Scientist: The surface this nanobody covers on NADH dehydrogenase subunit N from Mameliella combines a largely acidic helix, aromatic side chains at its start, and a neighbouring patch of strand, loop and helix. Both chains are numbered sequentially, without an antibody scheme.

The target sequence is: MIRAALLLCAFCASPVLAQEMTLSERLRALSAPAPTDFYEDERQGDLDLIASHAPALFGDDGAVIVMFSGPECGSCGTAWTDLQDMAQAQGVPVRLLDTGEPENAALMQALTLDTLPSYVMRDRLIRGEMPAFVLGRYLAE

The starting nanobody is: QLQLVESGGGLVQAGGSMRLSCAASRNILFLIGGWHRQAPGKQRELVAKIRSGRTKYADSVKGRFTISRDNTKNTVYLQMNSLKVEDTAVYYCAAHDWNYFERYWGQGTQVTVSS

Modelled complex:
């Protein structure tokens, strides 16, 4: 019994590496080589999907940000209101695609989006909620 | 900020199996999860990556390794089967956030495959 408890203490010392996930360990991980080519195919894949669905996404009026919403999304109402407020302040068109409509659900699936809300711009897919002011900054880029 | 902690490494005989785990300090649903490795004297290489259930593997590990993710535990896994001596390396967990252009790395875990 006591030896088993001591082994658990030794085991605790062994997983001290898990307890060593400190700020300094994070900073060291950030200094690892930047593998720019490892993930560029993910960016290009997103761009290809957006381009292949652009008419359905952005419509004839040329929306600059599209938001997917749907049933069972507790944050979507607030996210949409915040996006609309930012869009009105900047004078840009935005569009809501509600996945309660089958065509919009199919489009969301085709874009490999599996989280509500999600956003589409011509240069990126944004998975999950994004503060409206960040979306506004992306427009200025 | 995001912290990544690897576990499950160690010594294994060639032909054996091992599972690595990468626990994240917060939700990683929206990120690209990945495993990389660096053998002595070699450059770090991508082993596998995962986003939204889509996976991609290095040619040298296809059919032997499987990356997976459990979003309820904020954990990315690497199941390694049919291990070879050439798989000996330090394995690093990574998470990549294209939304913010941020990259996060774990501290690494040693995997040693003995003949």
């Amino acid at each position: 019994m006591i030896r088993a408890a001591l082994l658990l203490c030794a085991f605790c010392a062994s997983p001290v590496l898990a307890q060593e996930m400190t700020l300094s360990e994070r900073l060291r991980a950030l200094s690892a080589p930047a593998p720019t080519d490892f993930y560029e195919d993910e960016r290009q894949g997103d761009l290809d999907l957006i381009a292949s669905h652009a008419p359905a996404l952005f419509g004839d009026d040329g929306a600059v940000i599209v938001m997917f919403s749907g049933p069972e999304c507790g944050s979507c109402g607030t996210a949409w209101t915040d996006l609309q407020d930012m869009a009105q302040a900047q004078g840009v068109p935005v569009r809501l695609l509600d996945t309660g409509e089958p065509e919009n659900a199919a489009l969301m699936q085709a874009l490999t989006l599996d989280t509500l809300p999600s956003y589409v711009m011509r240069d990126r897919l944004i998975r999950g909620e994004m503060p409206a002011f960040v979306l506004g900054r992306y427009l200025a880029e | 900020q995001l912290q990544l902690v690897e576990s499950g490494g160690g010594l294994v005989q060639a032909g054996g199996s091992m599972r690595l785990s990468c626990a994240a300090s917060r939700n990683i649903l929206f990120l690209i999860g990945g495993w990389h490795r660096q053998a002595p004297g070699k450059q770090r290489e991508l082993v596998a990556k995962i986003r939204s259930g889509r996976t991609k593997y290095a040619d040298s590990v296809k059919g032997r390794f499987t990356i997976s993710r459990d979003n309820t535990k904020n954990t990315v896994y690497l199941q390694m089967n049919s291990l070879k001596v050439e798989d000996t390396a330090v394995y690093y967990c990574a998470a990549h956030d294209w939304n913010y252009f941020e990259r996060y790395w774990g501290q690494g875990t040693q995997v040693t495959v003995s003949s």

Colleague: All the structures and binding effects here are computed predictions, not laboratory measurements. Each step mutates the template, meaning the best nanobody so far.

Scientist: What does Trp98Phe do in CDR3, where the tryptophan rests against target Tyr39 and Arg43?

Colleague: Predicted binding is stronger, and this becomes the template. The pose shifts, and Phe98 keeps both contacts while adding target Glu42. The smaller ring may fit more easily against the helix.

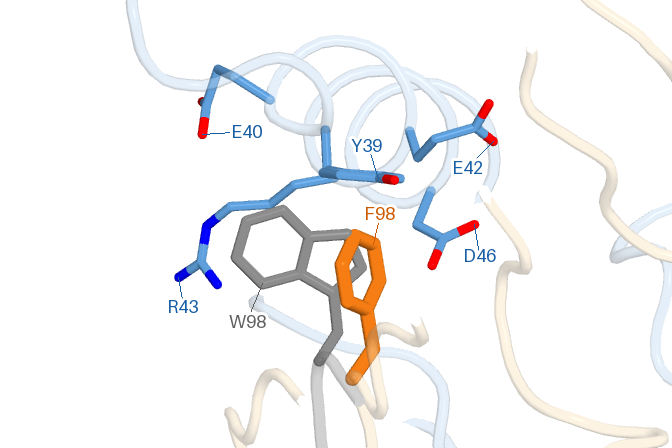
Trp98Phe near target Tyr39, Glu42 and Arg43, with the old side chain gray, the new one orange and target residues blue. Here and below, any dashes link polar atoms that lie close in one sampled model; a bond that most other predictions lack is treated as absent in the text.

Scientist: What about Leu29Arg, Arg54Lys and Arg103Asp together? Leu29 has no lasting contact, Arg54 grazes target Glu42, and Arg103 pairs with target Asp37.

Colleague: The variant is predicted to bind more tightly, so all three carry forward. Arg29 in CDR1 forms a salt bridge with target Asp114, Lys54 has no steady partner, and Asp103 brushes target Tyr39. The new bridge may outweigh the lost contacts, but no mutation is isolated.

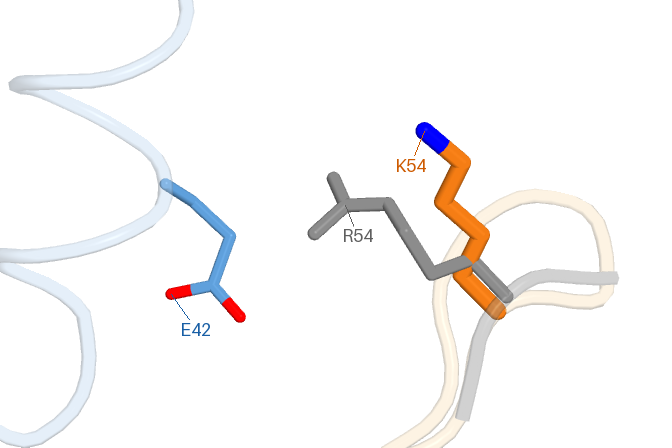
Arg54Lys beside target Glu42.

Scientist: Next come Ile32Lys, Arg51Asp and Asn99Lys. Ile32 touches target Tyr39 and Glu42, and Arg51 bridges to target Asp46. Asn99 lies against target Ile126 and Met130 and hydrogen-bonds to the backbone of target Arg127.

Colleague: Predicted binding is far weaker, and the template stays. No reliable pose emerges, so any reason is tentative, but Asp51 would face an acidic helix that could repel it.

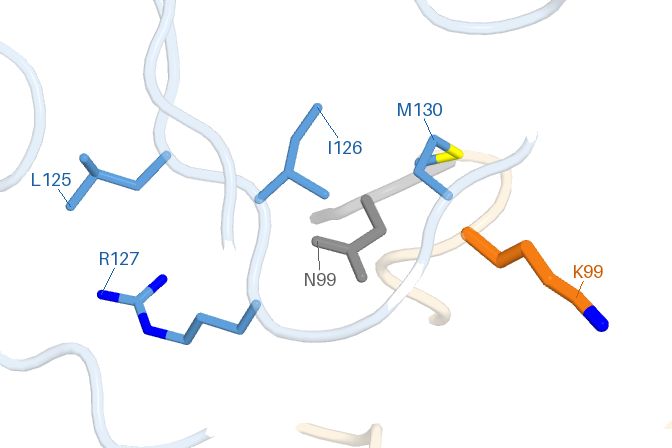
Asn99Lys, laid onto the earlier pose, near target Ile126, Arg127 and Met130.

Scientist: And Arg29Ala with Phe98Gln? Arg29 pairs with target Asp114, while Phe98 leans on target Glu42 and Arg43.

Colleague: Predicted binding is about the same, so neither is kept. Ala29 loses the bridge, Gln98 hydrogen-bonds to target Arg127, and binder Arg51 regains a bridge to target Glu42. Gains and losses may cancel.

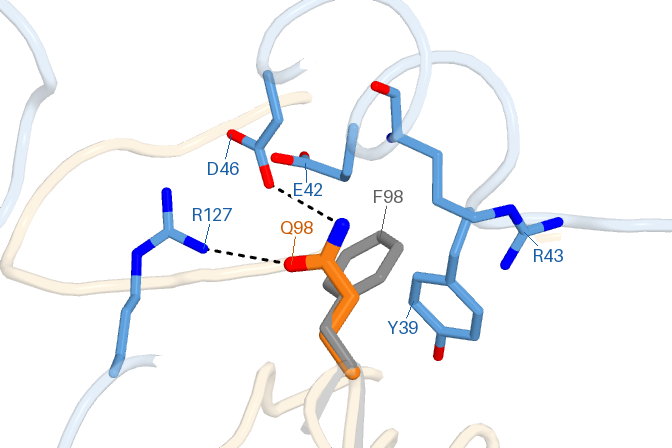
Phe98Gln among target Glu42, Arg43 and Arg127.

Scientist: His96 in CDR3 sits against target Tyr39. How does His96Trp fare?

Colleague: It is predicted to bind more weakly and is set aside. Trp96 reaches target Phe38 as well as Tyr39, but the pose shifts. Accommodating the larger ring may disturb the fit elsewhere.

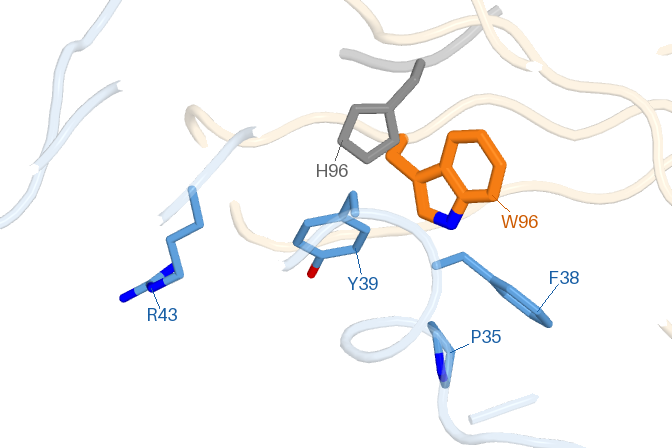
His96Trp beside target Phe38 and Tyr39.

Scientist: The next step combines Phe98Val and Tyr100Phe. Phe98 contacts target Glu42 and Arg43, and Tyr100 lies on target Met130 and Val134.

Colleague: Predicted binding is weaker, leaving the template unchanged. In a shifted pose, Val98 keeps only target Arg43, Phe100 moves to target Tyr138, and binder Asn99 loses its hold on the strand. Either mutation could be unseating CDR3.

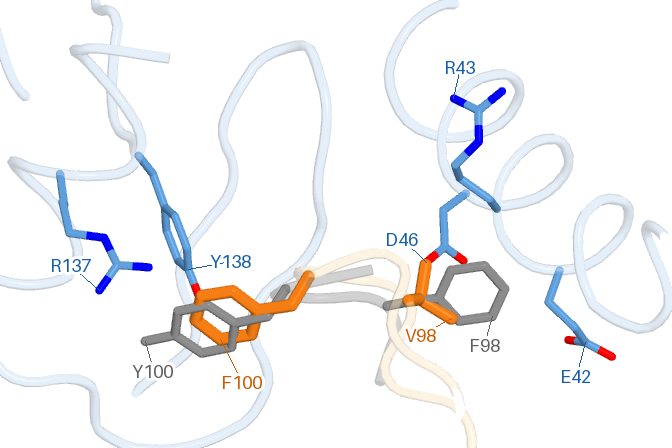
Phe98Val and Tyr100Phe near target Arg43 and Tyr138, with the old binder laid onto the new pose.

Scientist: What if Tyr100Phe comes with His96Tyr and Phe98Gln? The old residues cover the target's Met130 and Val134 patch and its helix at Tyr39, Glu42 and Arg43.

Colleague: This combination is also predicted to bind more weakly and is dropped. Tyr96 hydrogen-bonds to target Arg43 and Gln98 to target Asp46, but Phe100 retains only target Met130. The added polar contacts may not repay poorer packing.

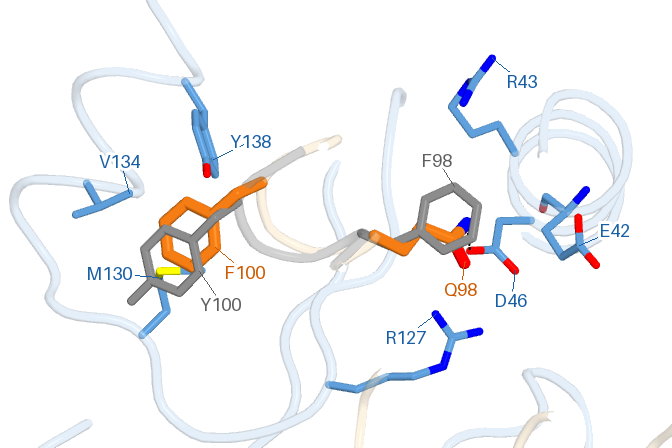
Phe98Gln and Tyr100Phe with target Glu42, Asp46, Met130 and Val134.

Scientist: And Tyr100Gln alone, replacing the ring on target Met130 and Val134?

Colleague: Predicted binding is far weaker, so tyrosine stays. Gln100 leaves both residues for target Tyr138, and binder Asn99 loses its bond to the backbone of target Arg127. A flexible, polar amide probably covers this hydrophobic patch poorly compared with a broad ring.

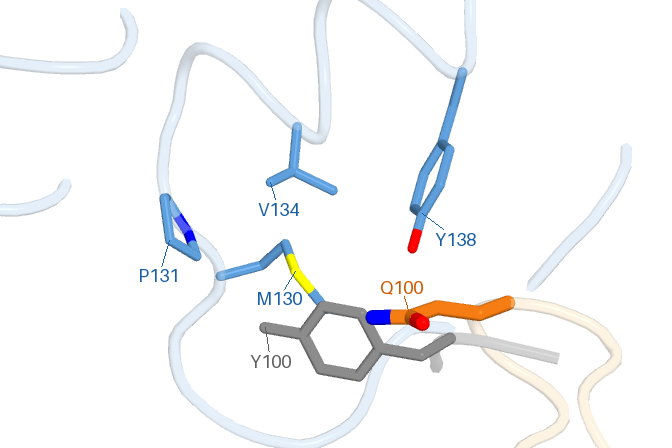
Tyr100Gln near target Met130, Val134 and Tyr138.

Scientist: How about His96Phe with Tyr100Ala, changing the residues on target Tyr39 and on that same patch?

Colleague: The pair is predicted to bind far more weakly and is not kept. Phe96 still meets target Tyr39, while Ala100 only skims target Arg124 and Tyr138. A methyl group is probably too small to cover the patch, though Phe96 may share the cost.

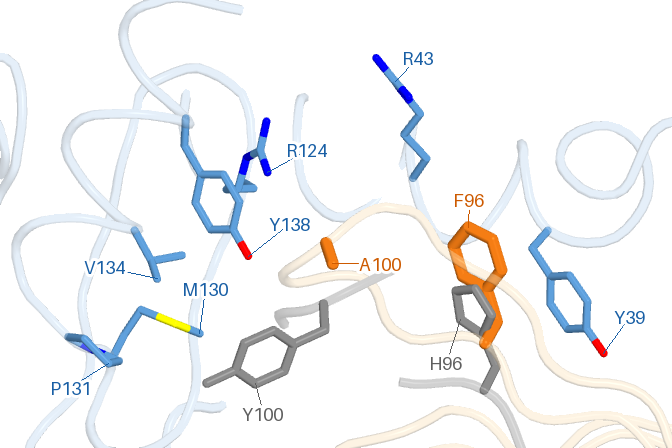
His96Phe and Tyr100Ala with target Tyr39, Met130 and Val134.

Scientist: Then there are Tyr100Leu, Phe101Leu and Asp103Asn. Tyr100 covers the patch, Phe101 rests on target Arg124, and Asp103 brushes target Tyr39.

Colleague: The template holds, because predicted binding is far weaker. Leu100 just grazes target Tyr138, Leu101 has no lasting contact, and Asn103 still brushes target Tyr39. Hydrophobicity alone may be insufficient at position 100, although the mutations are not separated.

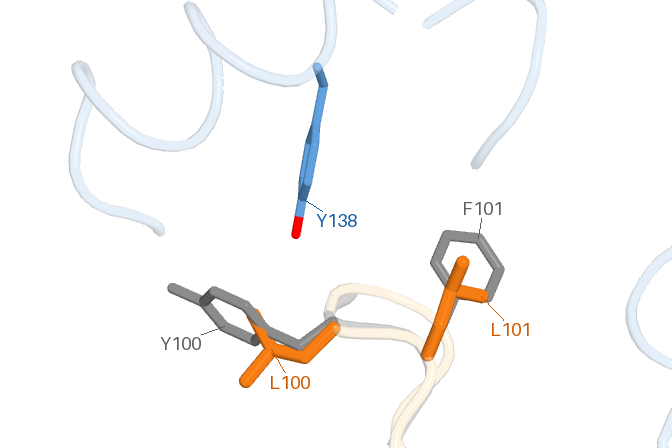
Tyr100Leu and Phe101Leu near target Tyr138, with the old binder laid onto the new pose.

Scientist: What happens with Gly33Met and Phe101Asp? Gly33 in CDR1 has no steady partner, and Phe101 lies against target Arg124.

Colleague: Predicted binding is far stronger, and both enter the template. Met33 lightly touches target Phe38, while Asp101 makes no stable contact. Binder Ile32 and Lys49 now pack against target Phe38, and binder Arg51 takes over from Lys49 in bridging to target Glu42. Closer packing around Phe38 may help, but the contacts do not fully explain so large a gain or show which mutation supplies it.

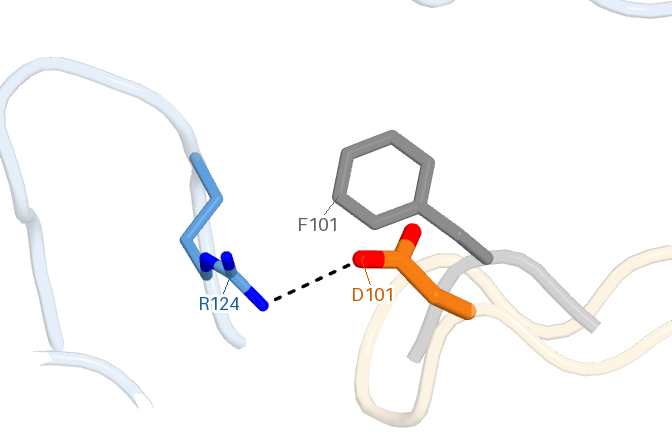
Phe101Asp near target Arg124, with the old binder laid onto the new pose.

Scientist: Consider Phe30Leu, Ile32Leu and Asn99Leu. Phe30 touches target Thr115 and Arg127, Ile32 meets target Phe38, Tyr39 and Glu42, and Asn99 holds the target strand at Ile126 and Arg127.

Colleague: That variant is predicted to bind far more weakly and is discarded. The pose shifts, with Leu32 keeping its partners but Leu30 scarcely reaching target Arg127. Leu99 settles on target Met130 and Val134. Its side chain cannot hydrogen-bond to the strand, which may matter alongside the lost ring at position 30.

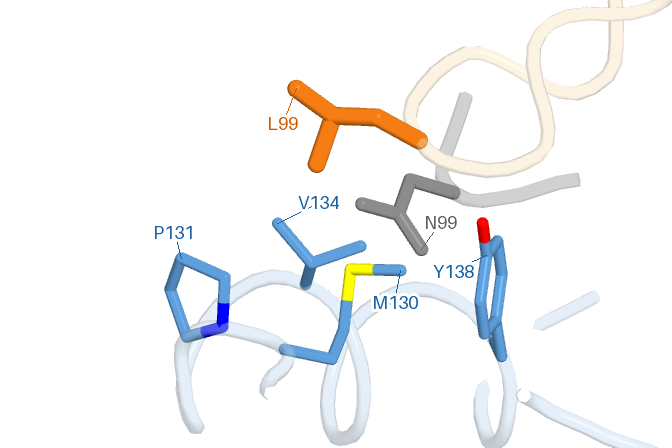
Asn99Leu near target Met130, Val134 and Tyr138, with the old binder laid onto the new pose.

Scientist: And Arg29Gln with Phe30Arg? Arg29 bonds to target Asp114 and Thr115, while Phe30 lies on target Thr115 and Arg127.

Colleague: Predicted binding is weaker, so neither carries forward. The binder shifts, Gln29 only grazes the former partners, and Arg30 contacts target Arg127 alone. Losing a salt bridge and bringing two positive side chains together could both contribute.

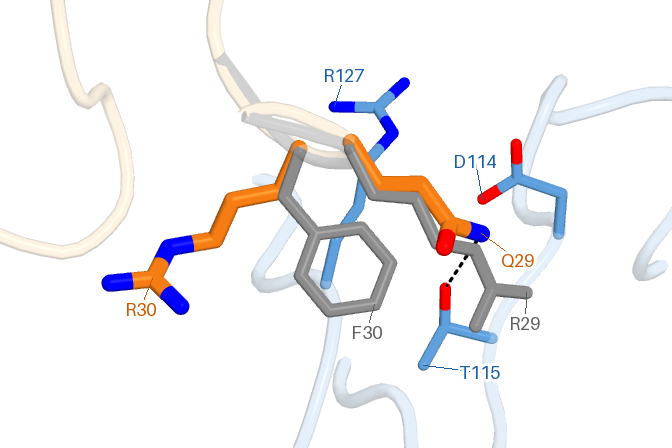
Arg29Gln and Phe30Arg near target Asp114, Thr115 and Arg127, with the old binder laid onto the new pose.

Scientist: Binder Asp101 has no regular partner. What does Asp101Glu do?

Colleague: Predicted binding is essentially unchanged, and aspartate stays. The longer Glu101 forms a salt bridge with target Arg43, but the cost of shedding water and ordering the side chain may offset it.

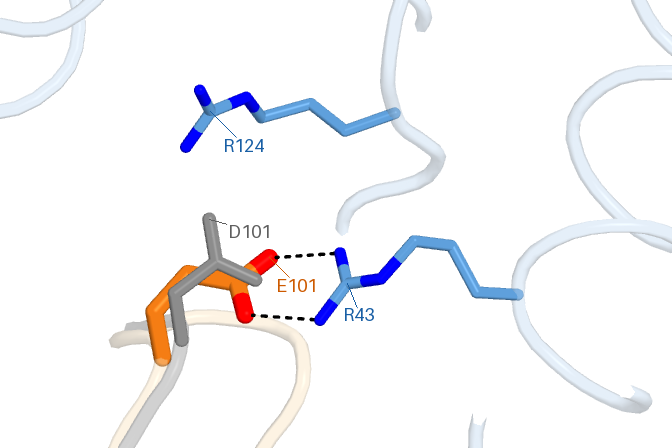
Asp101Glu with target Arg43 and Arg124.

Scientist: What of Gly53Asp, His96Tyr and Tyr100Ser? Gly53 in CDR2 makes no lasting contact, His96 meets target Tyr39, and Tyr100 covers target Met130 and Val134.

Colleague: With these, predicted binding is far weaker, and the template stands. Asp53 finds no partner, Tyr96 adds a hydrogen bond to target Arg43, and Ser100 merely brushes target Tyr138. Uncovering the hydrophobic patch is again a likely cost.

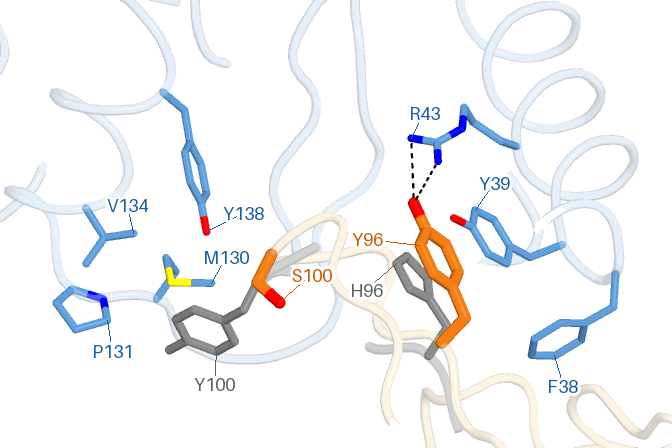
His96Tyr and Tyr100Ser with target Tyr39, Arg43, Met130 and Val134.

Scientist: Binder Met33 lightly touches target Phe38. How does Met33Phe compare?

Colleague: It is predicted to bind about as tightly, so methionine remains. Phe33 makes the same glancing contact, and binder His96 gains a hydrogen bond to target Tyr39. The position seems to accept either large hydrophobic side chain.

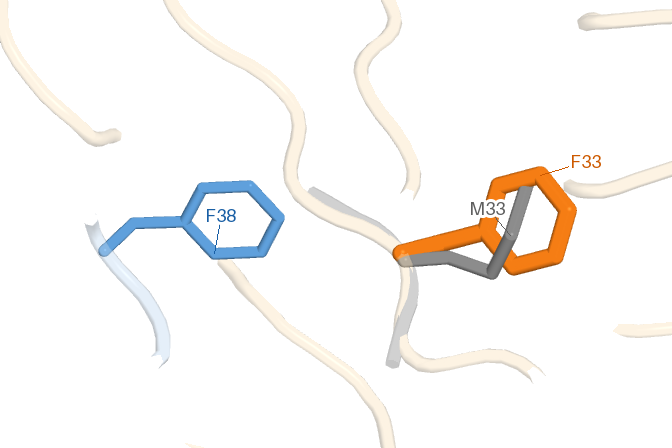
Met33Phe beside target Phe38.

Scientist: Next are Lys56His, Ala95Arg and Asp101Glu. Lys56 pairs with target Asp41, Ala95 grazes target Phe38, and Asp101 has no steady contact.

Colleague: Predicted binding is far weaker, and none is kept. The pose shifts, no new side chain holds a contact, and binder Arg29 and Arg51 lose their bridges to target Asp114 and Glu42. Since Asp101Glu alone is neutral, the lost Lys56 bridge or the bulk of Arg95 is the likelier cause.

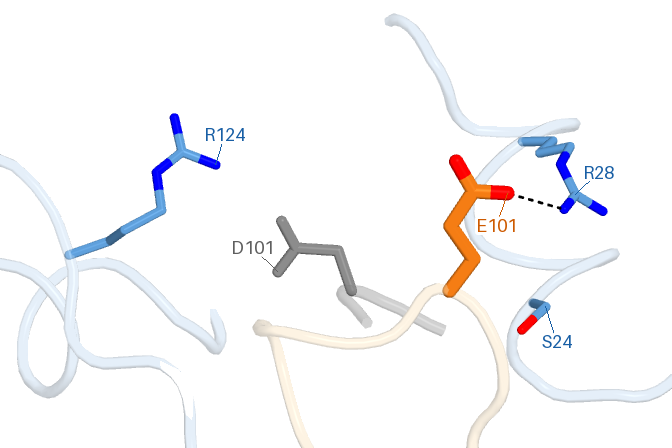
Asp101Glu with target Ser24, Arg28 and Arg124.

Scientist: And Asn99Ser with Tyr100Leu? Asn99 holds target Ile126 and the Arg127 backbone, while Tyr100 rests on target Met130 and Val134.

Colleague: The pair is predicted to bind far more weakly, so the template is retained. There is no dependable pose to interpret, but shrinking both side chains plausibly loosens the grip of CDR3.

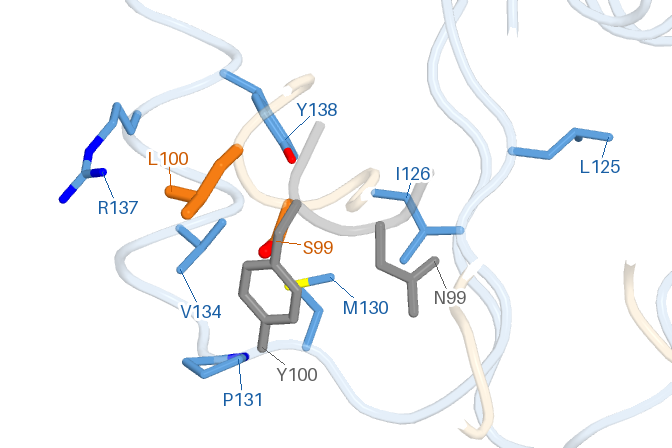
Asn99Ser and Tyr100Leu with target Ile126, Met130, Val134 and Tyr138.

Scientist: Which design ranks best overall?

Colleague: The one carrying Leu29Arg, Gly33Met, Arg54Lys, Trp98Phe, Phe101Asp and Arg103Asp. Its predicted binding is far stronger than the starting nanobody's, and its interface is modelled with confidence.

Its sequence is: QLQLVESGGGLVQAGGSMRLSCAASRNIRFLIMGWHRQAPGKQRELVAKIRSGKTKYADSVKGRFTISRDNTKNTVYLQMNSLKVEDTAVYYCAAHDFNYDEDYWGQGTQVTVSS

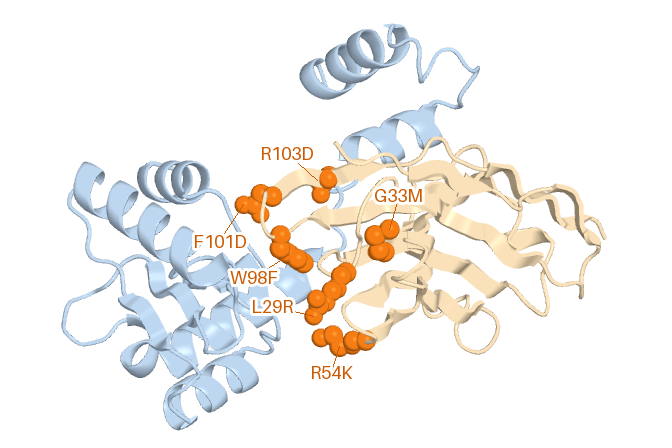
The whole final complex, with the target pale blue, the binder pale orange and side chains that differ from the start as orange spheres.

Scientist: So what does this target want from a binder?

Colleague: The predictions favor tyrosine at binder position 100, over target Met130 and Val134. Every variant replacing it is predicted to bind more weakly, and those keeping a ring lose least. They also favor Asn99 against the strand and Phe30 on target Thr115 and Arg127, though that evidence comes from combined mutations.

Around target Phe38 and Tyr39, they favor a close fit, with Ile32, histidine rather than tryptophan at 96, and phenylalanine rather than tryptophan at 98. Methionine or phenylalanine at 33 does well alongside an acidic residue at 101. The target's Asp41, Glu42 and Asp46 are met by positive CDR2 side chains at 49, 51, 54 and 56, while the bridge from binder Arg29 to target Asp114 appears replaceable.

The predictions argue against small or non-aromatic residues at 100 and, less directly, against negative charge at 51 or arginine at 95. An extra hydrogen bond or salt bridge does not by itself make predicted binding stronger.